# Shaping a nanobody interface on glutamate racemase

The target was a bacterial glutamate racemase.

Target sequence: MKDPKAPIGVFDSGVGGLTVLKALRRLLPREEFLYFGDTARVPYGGKPLAMVRRFAWEIAGFLLRQGVKAIVVACNTASSAALPDLAEDLSVPVFGVVEPAARAARGFRKVGLIGTQATVESGAYPRYVDLAWAKACPLFVPLVEEGLWDDPVALLVARHYLEDAPKDLEALILGCTHYPFLKGAIGAVLPGVALLDSAELTAQEVARALEAEGLLNPEGRGRTFHLVTGDPEAYRALAERLGERVEAVRRVSLEEL

Starting nanobody, numbered sequentially like the target: AVQLQASGGGFVQPGGSLRLSCAASGFPISKGFMNWFRQAPGKEREFVSEIFPKIGDAYYADSVKGRFTISRDNSKNTVYLQMNSLRAEDTATYYCAKFGYDRELNDIVYYWGQGTQVTVSS

This is the structural model for those sequences.
Amino acid sequence: MKDPKAPIGVFDSGVGGLTVLKALRRLLPREEFLYFGDTARVPYGGKPLAMVRRFAWEIAGFLLRQGVKAIVVACNTASSAALPDLAEDLSVPVFGVVEPAARAARGFRKVGLIGTQATVESGAYPRYVDLAWAKACPLFVPLVEEGLWDDPVALLVARHYLEDAPKDLEALILGCTHYPFLKGAIGAVLPGVALLDSAELTAQEVARALEAEGLLNPEGRGRTFHLVTGDPEAYRALAERLGERVEAVRRVSLEEL
Amino acid sequence: AVQLQASGGGFVQPGGSLRLSCAASGFPISKGFMNWFRQAPGKEREFVSEIFPKIGDAYYADSVKGRFTISRDNSKNTVYLQMNSLRAEDTATYYCAKFGYDRELNDIVYYWGQGTQVTVSS
Repeated sequence: MKDPKAPIGVFDSGVGGLTVLKALRRLLPREEFLYFGDTARVPYGGKPLAMVRRFAWEIAGFLLRQGVKAIVVACNTASSAALPDLAEDLSVPVFGVVEPAARAARGFRKVGLIGTQATVESGAYPRYVDLAWAKACPLFVPLVEEGLWDDPVALLVARHYLEDAPKDLEALILGCTHYPFLKGAIGAVLPGVALLDSAELTAQEVARALEAEGLLNPEGRGRTFHLVTGDPEAYRALAERLGERVEAVRRVSLEEL
Repeated sequence: AVQLQASGGGFVQPGGSLRLSCAASGFPISKGFMNWFRQAPGKEREFVSEIFPKIGDAYYADSVKGRFTISRDNSKNTVYLQMNSLRAEDTATYYCAKFGYDRELNDIVYYWGQGTQVTVSS
């Protein structure tokens, strides 16, 4: 069933997973991608994990019908809710964003986590790494989606969330795919703290695993096809604000899932 | 092969109760998204309830919330639907279903059982 020429499916609740896609395209420039944004049901971070888990299974089924050779769950909330179970069920490789970041964090003695409420409460990261501190930062996603990561308001919000972080913190896991846009503000509040970006670490794991299984596509054209459940024009505008050029985006109705 | 056998239907007066059972074989129900659907004559099959794998969170259609309870017994590999405060509009054939991965289709689909009839009338 595994065709090396088939695309890699990448899904997220919205635009945050584009950070993972960008890292994947940099490491795997010839691969073809289907990027699926579940924008009609965003945000995932405030929903019960059981509901997000069902969404991940629905989207996985849709991506399998499109013929993908692998699935990347590019959402921290969805990864927390659905993995490892989704990976154990499916015949294609399935990757998430939690385990790669947590594994990298083991190189540090004092590690913190920031993420959505759902991610922090899920217990997904503590399975892999001892956390000295964890904080839900629900205003960060709206800031990024409004394009405000360089605005003074981003620094004020980062100071608000991070002011009680341990002073001896060595590393901070950016446990949401939007948060890398805020590295400037976060770094200003926490100088000297290593900011662990799960997008890069996940992309490295995907590349390694696909190579080991003989699933890389050396003949690919490096195209990405965008699929969303909400308004395609709203998605395009937001993705372009985040630096992603979207030439075509197609709507997928929830009934198709 | 996945097989689902629903039972426990019958006649009941409005306000009465019934308990439906769904015996499953070919997979452990603790790992499945297990469902009840119903279909009244001339209507499309509609969602009634779902119990999720592992933790066992349950979800209900608005029309049955507070009246119906889905549960499971992993040792008997059986899912139940306790239906209380039954109404005439609950009259339908009730189906047990599994939502899951099918390796031959390479897809996530519903597996359907045979239905059991529930009739609510005075």

All structures and effects on binding described here came from computation, and none was measured.

## The CDR2 loop

Trial 1 introduced p.Asp57Thr into CDR2, the binder's second complementarity-determining loop, and the calculation disfavored it. The mutation exchanged a negative carboxylate for a neutral, branched side chain with a hydroxyl group. Neither the starting design nor the mutant could be placed reliably on the target, so there were no contacts to explain the difference. The starting design remained the reference, the design against which the next mutation was judged.

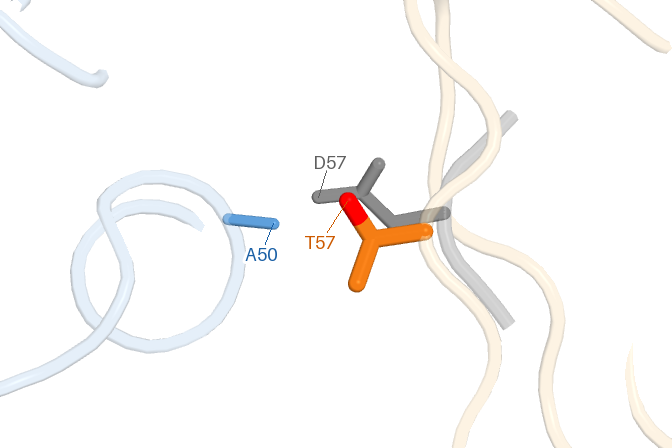
The site of p.Asp57Thr, with the old side chain in gray, the new one in orange and target Ala50 in blue. In every panel, a dashed line is a polar contact in that particular model; the text counts only contacts that most of the models share.

Trial 2 tested p.Asp57Leu, which was also disfavored. Leucine put a purely hydrocarbon side chain at the same position, and the binder's placement stayed uncertain. Both replacements had removed a negative charge, which suggested that the charge was useful, although no dependable structure supported that reading. The binder kept Asp57.

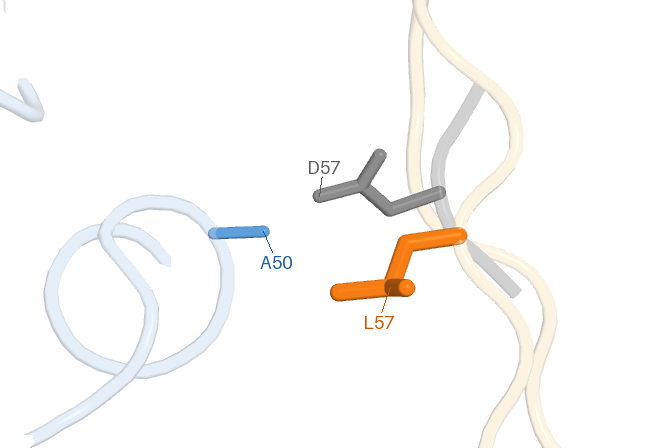
Binder mutation p.Asp57Leu, shown with target Ala50.

With p.Phe52Glu in trial 3, the modelled interface improved. Where the phenylalanine design had lacked a well-defined position, the mutant settled onto the target, with Glu52 of CDR2 resting against target Ala50 and forming a salt bridge to target Arg53. A salt bridge pairs opposite charges at close range, and this one plausibly helped to orient the loop on a helix bearing several arginines. The Glu52 design became the reference.

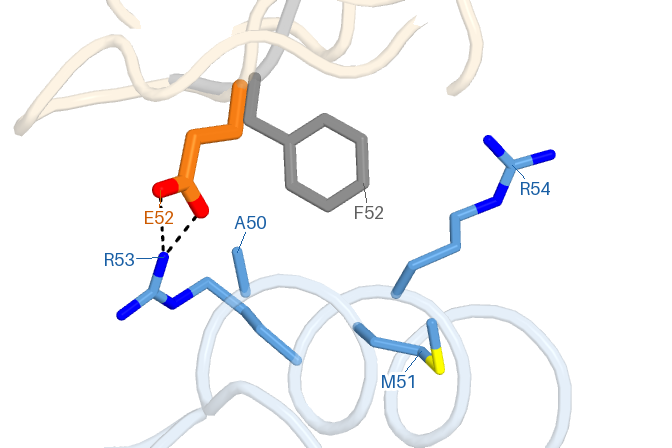
Binder mutation p.Phe52Glu, with target Ala50, Met51, Arg53 and Arg54.

Trial 4 changed the next residue through p.Pro53Leu, and the modelled interface deteriorated. Binder Pro53 had made no persistent contact with the target, yet the leucine variant could no longer be positioned with confidence. Proline's ring restricts the backbone, so it may have held CDR2 in a shape that presented its neighbors to the target. The proline stayed.

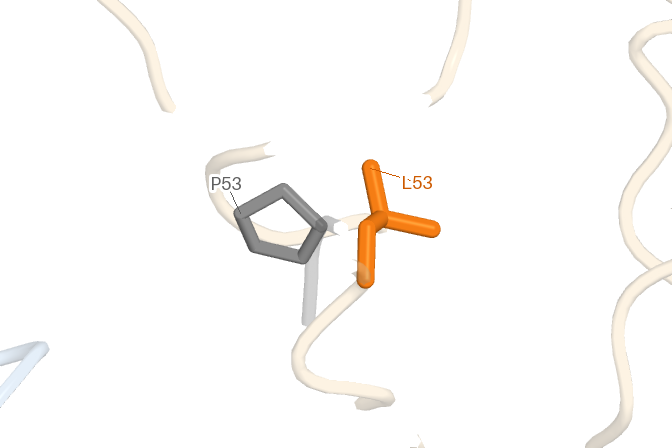
Binder mutation p.Pro53Leu, with no target residue near enough to be drawn.

## Around target Arg53 and Arg54

In trial 5, p.Glu50Val was strongly disfavored. Binder Glu50, in CDR2, had formed a salt bridge with target Arg54, whereas the valine variant gave no trustworthy arrangement of the complex. Valine is short and nonpolar and cannot reproduce a carboxylate's pairing with arginine. The size of the setback suggested that this charge pair was an important anchor, and Glu50 was retained.

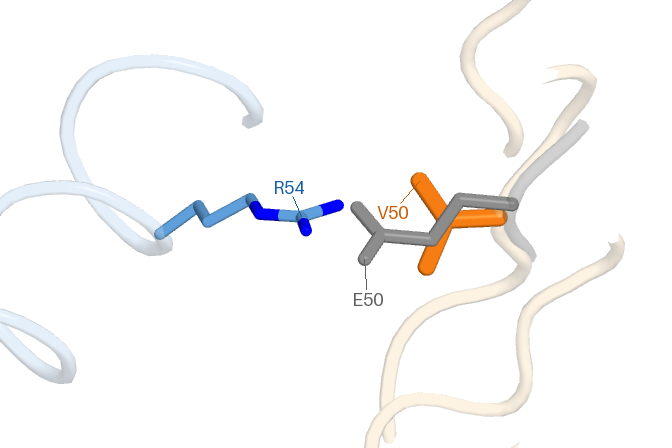
Binder mutation p.Glu50Val, shown with target Arg54.

Trial 6 brought p.Phe99Arg into CDR3, and the modelled interface deteriorated sharply. The binder's phenylalanine ring had lain against target Arg54 and Glu58; with arginine, the binding geometry became uncertain. Although arginine might seem a natural partner for Glu58, it would also have brought positive charge close to Arg54. That repulsion, the loss of the ring, or both could have been responsible. The reference was unchanged.

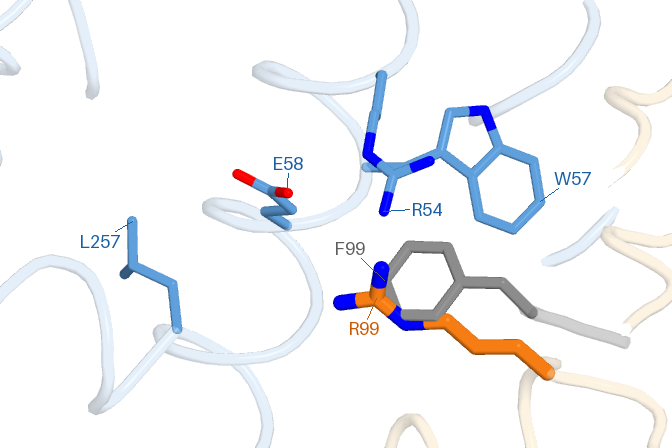
Binder mutation p.Phe99Arg, with target Arg54, Trp57, Glu58 and Leu257.

Trial 7 tested p.Phe99Tyr at the same position, and the modelled interface improved greatly. Tyrosine preserved the packing against target Arg54 and Glu58, while elsewhere binder Lys54 gained contact with target Asp85. A ring tipped with a hydroxyl may have suited these charged surroundings by adding polarity without giving up a flat packing surface. No new hydrogen bond appeared at Tyr99, however, so the contacts explained the large gain only in part. Tyr99 joined Glu52 in the reference.

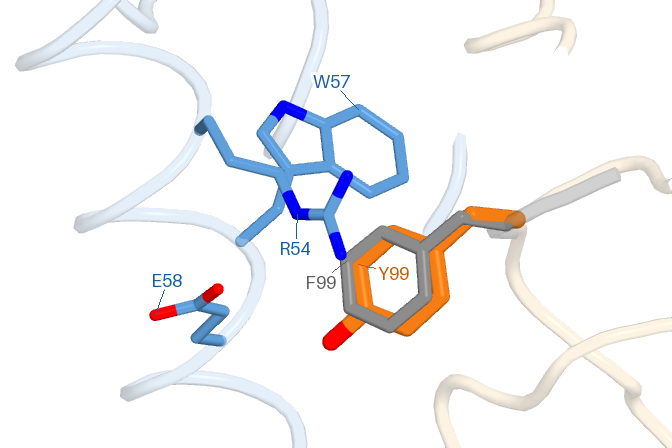
Binder mutation p.Phe99Tyr, with target Arg54, Trp57 and Glu58.

The mutation in trial 8, p.Ile55Val, was heavily disfavored by the calculation. Ile55 in the binder's CDR2 had only grazed target Arg53, but shortening it by a single carbon left the complex without a reliable placement. So slight a contact did not account for so large an effect. Isoleucine may have supported the loop's own packing, and it was kept.

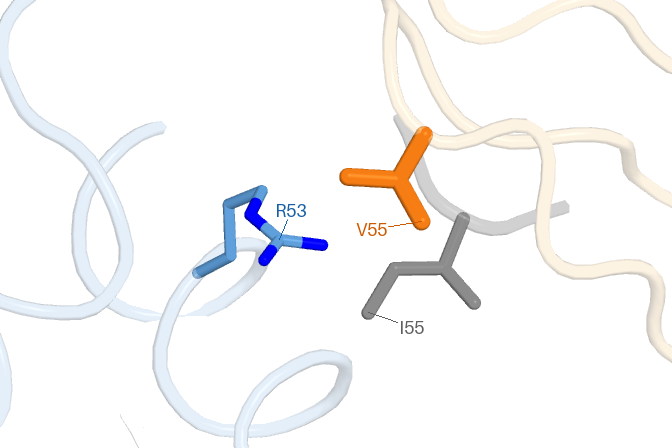
Binder mutation p.Ile55Val, shown with target Arg53.

## CDR1 and CDR2 across the target helices

In trial 9, p.Ile29Ser improved the modelled interface. Ile29 in CDR1 had lacked any stable contact with the target, whereas serine formed a hydrogen bond to target Asp89. Nearby, binder Lys31 gained salt bridges to target Glu88 and Asp89 and also packed against the latter, while binder Lys54 lost its contact with target Asp85. A small hydroxyl-bearing residue probably suited this acidic patch better than a bulky hydrocarbon and helped the lysine approach it. Ser29 was carried forward with Glu52 and Tyr99.

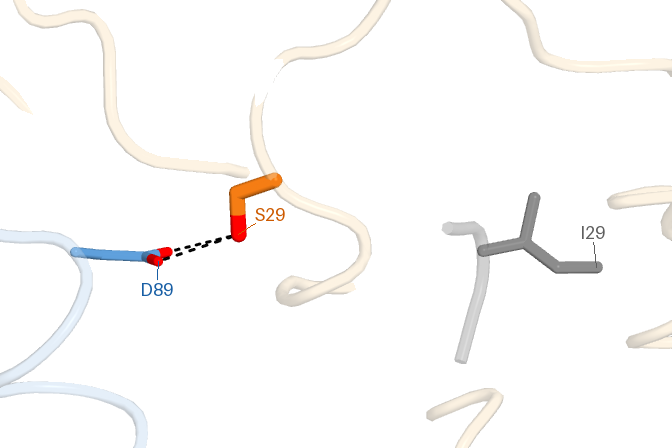
Binder mutation p.Ile29Ser and target Asp89, with the previous binder superimposed on the new pose.

Trial 10 repeated p.Asp57Leu in this new background, and the calculation again disfavored it. This time the structures could be compared: both aspartate and leucine lay against target Ala50, so the contacts did not reveal the cause. Together with the earlier threonine and leucine results, the outcome was consistent with a preference for negative charge near this arginine-bearing helix. Asp57 remained in the binder.

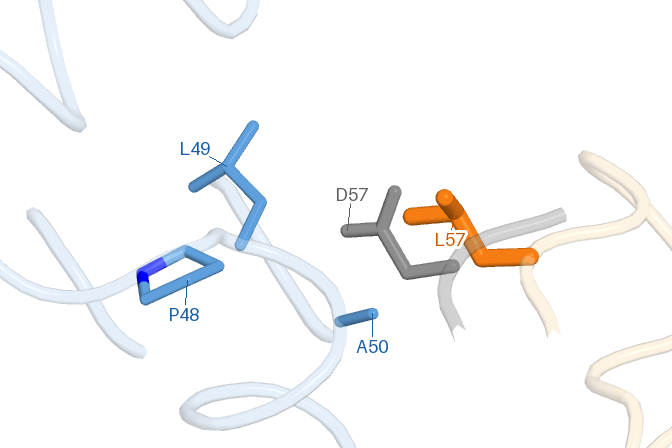
Binder mutation p.Asp57Leu, with target Pro48, Leu49 and Ala50.

After p.Asn35Asp in trial 11, the modelled interface was about as good as before. Asn35 in CDR1 had merely brushed target Arg54, and the similarly shaped aspartate turned that contact into a salt bridge. Binder Lys31 gained packing against target Trp57 but lost it against Asp89, and binder Lys54 again reached target Asp85. Because target Arg54 already had a partner in binder Glu50, another acid may have added too little to offset the cost of shedding its bound water. The reference kept Asn35.

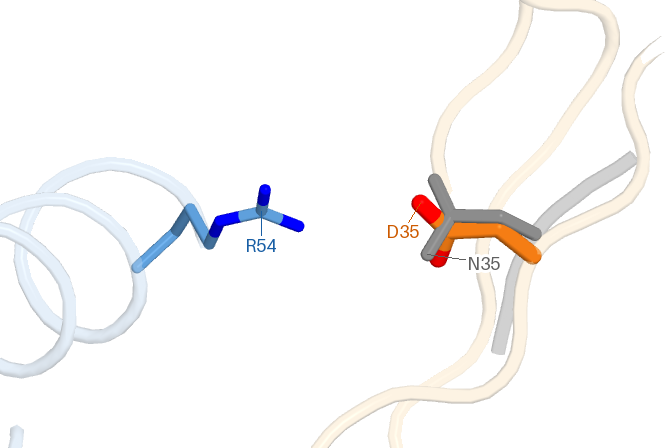
Binder mutation p.Asn35Asp, shown with target Arg54.

Trial 12 restored a starting residue through p.Glu52Phe, and the calculation favored it. Glutamate had touched target Ala50 and Arg53 and formed a salt bridge with the latter. Phenylalanine instead packed against target Arg53, Trp57 and Asp85. Binder Lys54 also gained contact with Asp85, while binder Lys31 lost its salt bridge to target Asp89.

This reversed the preference seen in trial 3, but the binder had since acquired Tyr99 and Ser29. One reading was that glutamate had helped to locate a poorly anchored binder, whereas a ring spanning the two helices offered more once other contacts held the binder in place. The trials did not separate which intervening mutation made the difference. The Phe52 design became the reference.

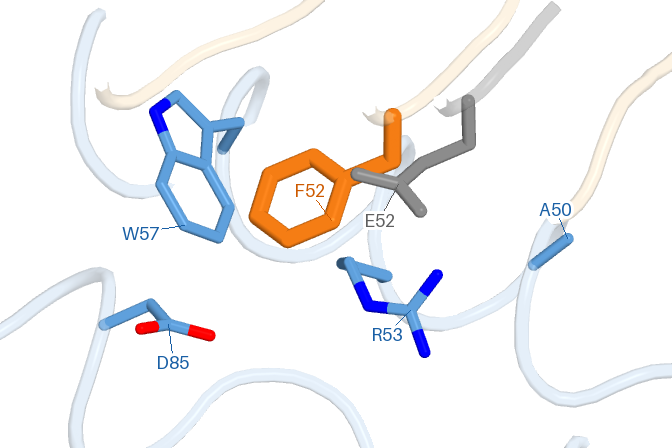
Binder mutation p.Glu52Phe, with target Ala50, Arg53, Trp57 and Asp85.

## CDR3 beside target Leu90 and Ser91

Trial 13 introduced p.Tyr101Ile, and the modelled interface deteriorated. Binder Tyr101 had packed against target Leu64, Asp89 and Leu90 and hydrogen-bonded to Ser91, including its backbone. Isoleucine still met Asp89 and Leu90 and reached target Trp57, but it lost Leu64 and the hydrogen bonds. New salt bridges from binder Lys31 and Arg103 to target Asp89 apparently did not compensate. The site seemed to need more than hydrocarbon packing alone, and Tyr101 was retained.

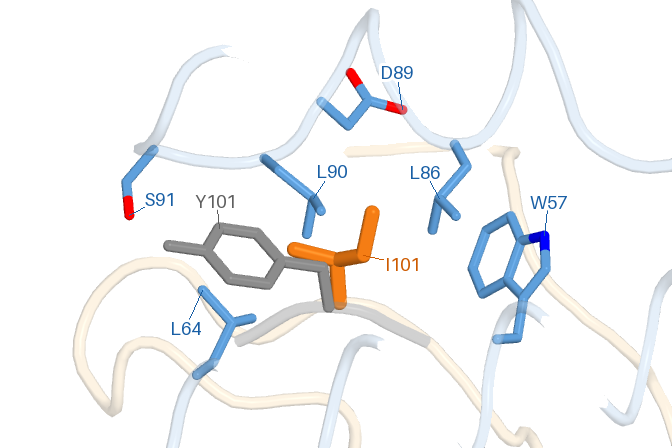
Binder mutation p.Tyr101Ile, with target Trp57, Leu64, Leu86, Asp89, Leu90 and Ser91.

In trial 14, p.Tyr101Arg was strongly disfavored. Arginine lay against target Asp89, Leu90 and Ser91 and hydrogen-bonded to Ser91 and the backbone of Asp89, but it lacked tyrosine's contact with Leu64 and its bond to the Ser91 backbone. Binder Ile108 gained contact with target Leu90, while in CDR1, Ser29 lost its hydrogen bond to target Asp89 and Lys31 its packing against target Asp85. Both replacements had given up Leu64 and the Ser91 backbone, suggesting that tyrosine's rigid ring and polar tip satisfied these together. The reference stayed as it was.

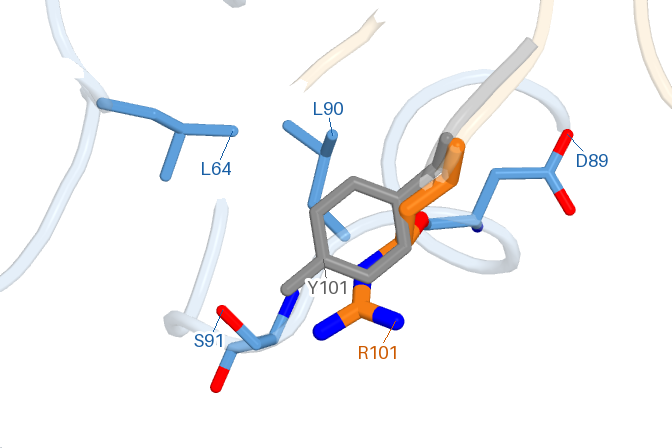
Binder mutation p.Tyr101Arg, with target Leu64, Asp89, Leu90 and Ser91.

## The interface as a whole

The best design overall came from trial 12. It differed from the start only by p.Ile29Ser and p.Phe99Tyr, since position 52 had returned to phenylalanine. The calculation favored it greatly over the starting design, and its interface was predicted with confidence.

Final sequence: AVQLQASGGGFVQPGGSLRLSCAASGFPSSKGFMNWFRQAPGKEREFVSEIFPKIGDAYYADSVKGRFTISRDNSKNTVYLQMNSLRAEDTATYYCAKYGYDRELNDIVYYWGQGTQVTVSS

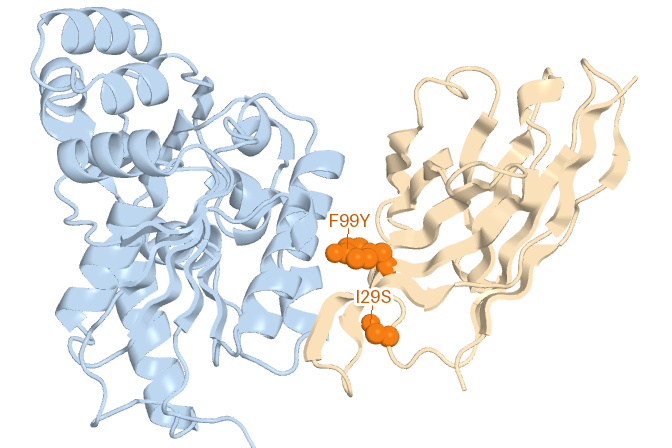
The whole final complex, with the target in pale blue, the binder in pale orange and the side chains that differ from the start as orange spheres.

The predictions favored a binder that matched two oppositely charged patches. On the basic patch, the binder's acidic Glu50 and Asp57 formed salt bridges with target Arg54 and Arg53, respectively. On the acidic patch, small, polar Ser29 hydrogen-bonded to target Asp89, while binder Lys31 and Lys54 paired with target Glu88 and Asp85.

Aromatic side chains were favored for packing: binder Phe52 against target Arg53, Trp57 and Asp85, binder Tyr99 against target Arg54 and Glu58, and binder Tyr101 against target Leu64 and Leu90, with hydrogen bonds to Ser91. In the final model, binder Phe33 also lay against target Arg53, Arg54 and Trp57, and hydrophobic Ile108 covered target Trp57, Ala60 and Gly61. Binder Asn106 and Tyr110 hydrogen-bonded to target Ser91 and Arg54, respectively, and binder Asp107 paired with target Arg65. These further binder residues, like the two lysines, were never mutated, so their preferences remained untested.

The predictions argued against removing the binder's acids at positions 50 and 57, putting arginine at 99 or 101, or trading Tyr101 for isoleucine. They also favored leaving Pro53 and Ile55 intact despite their minimal contact with the target, and gave no clear reward for an extra acid at 35. At position 52, they favored glutamate in the starting background, but phenylalanine once Ser29 and Tyr99 were in place.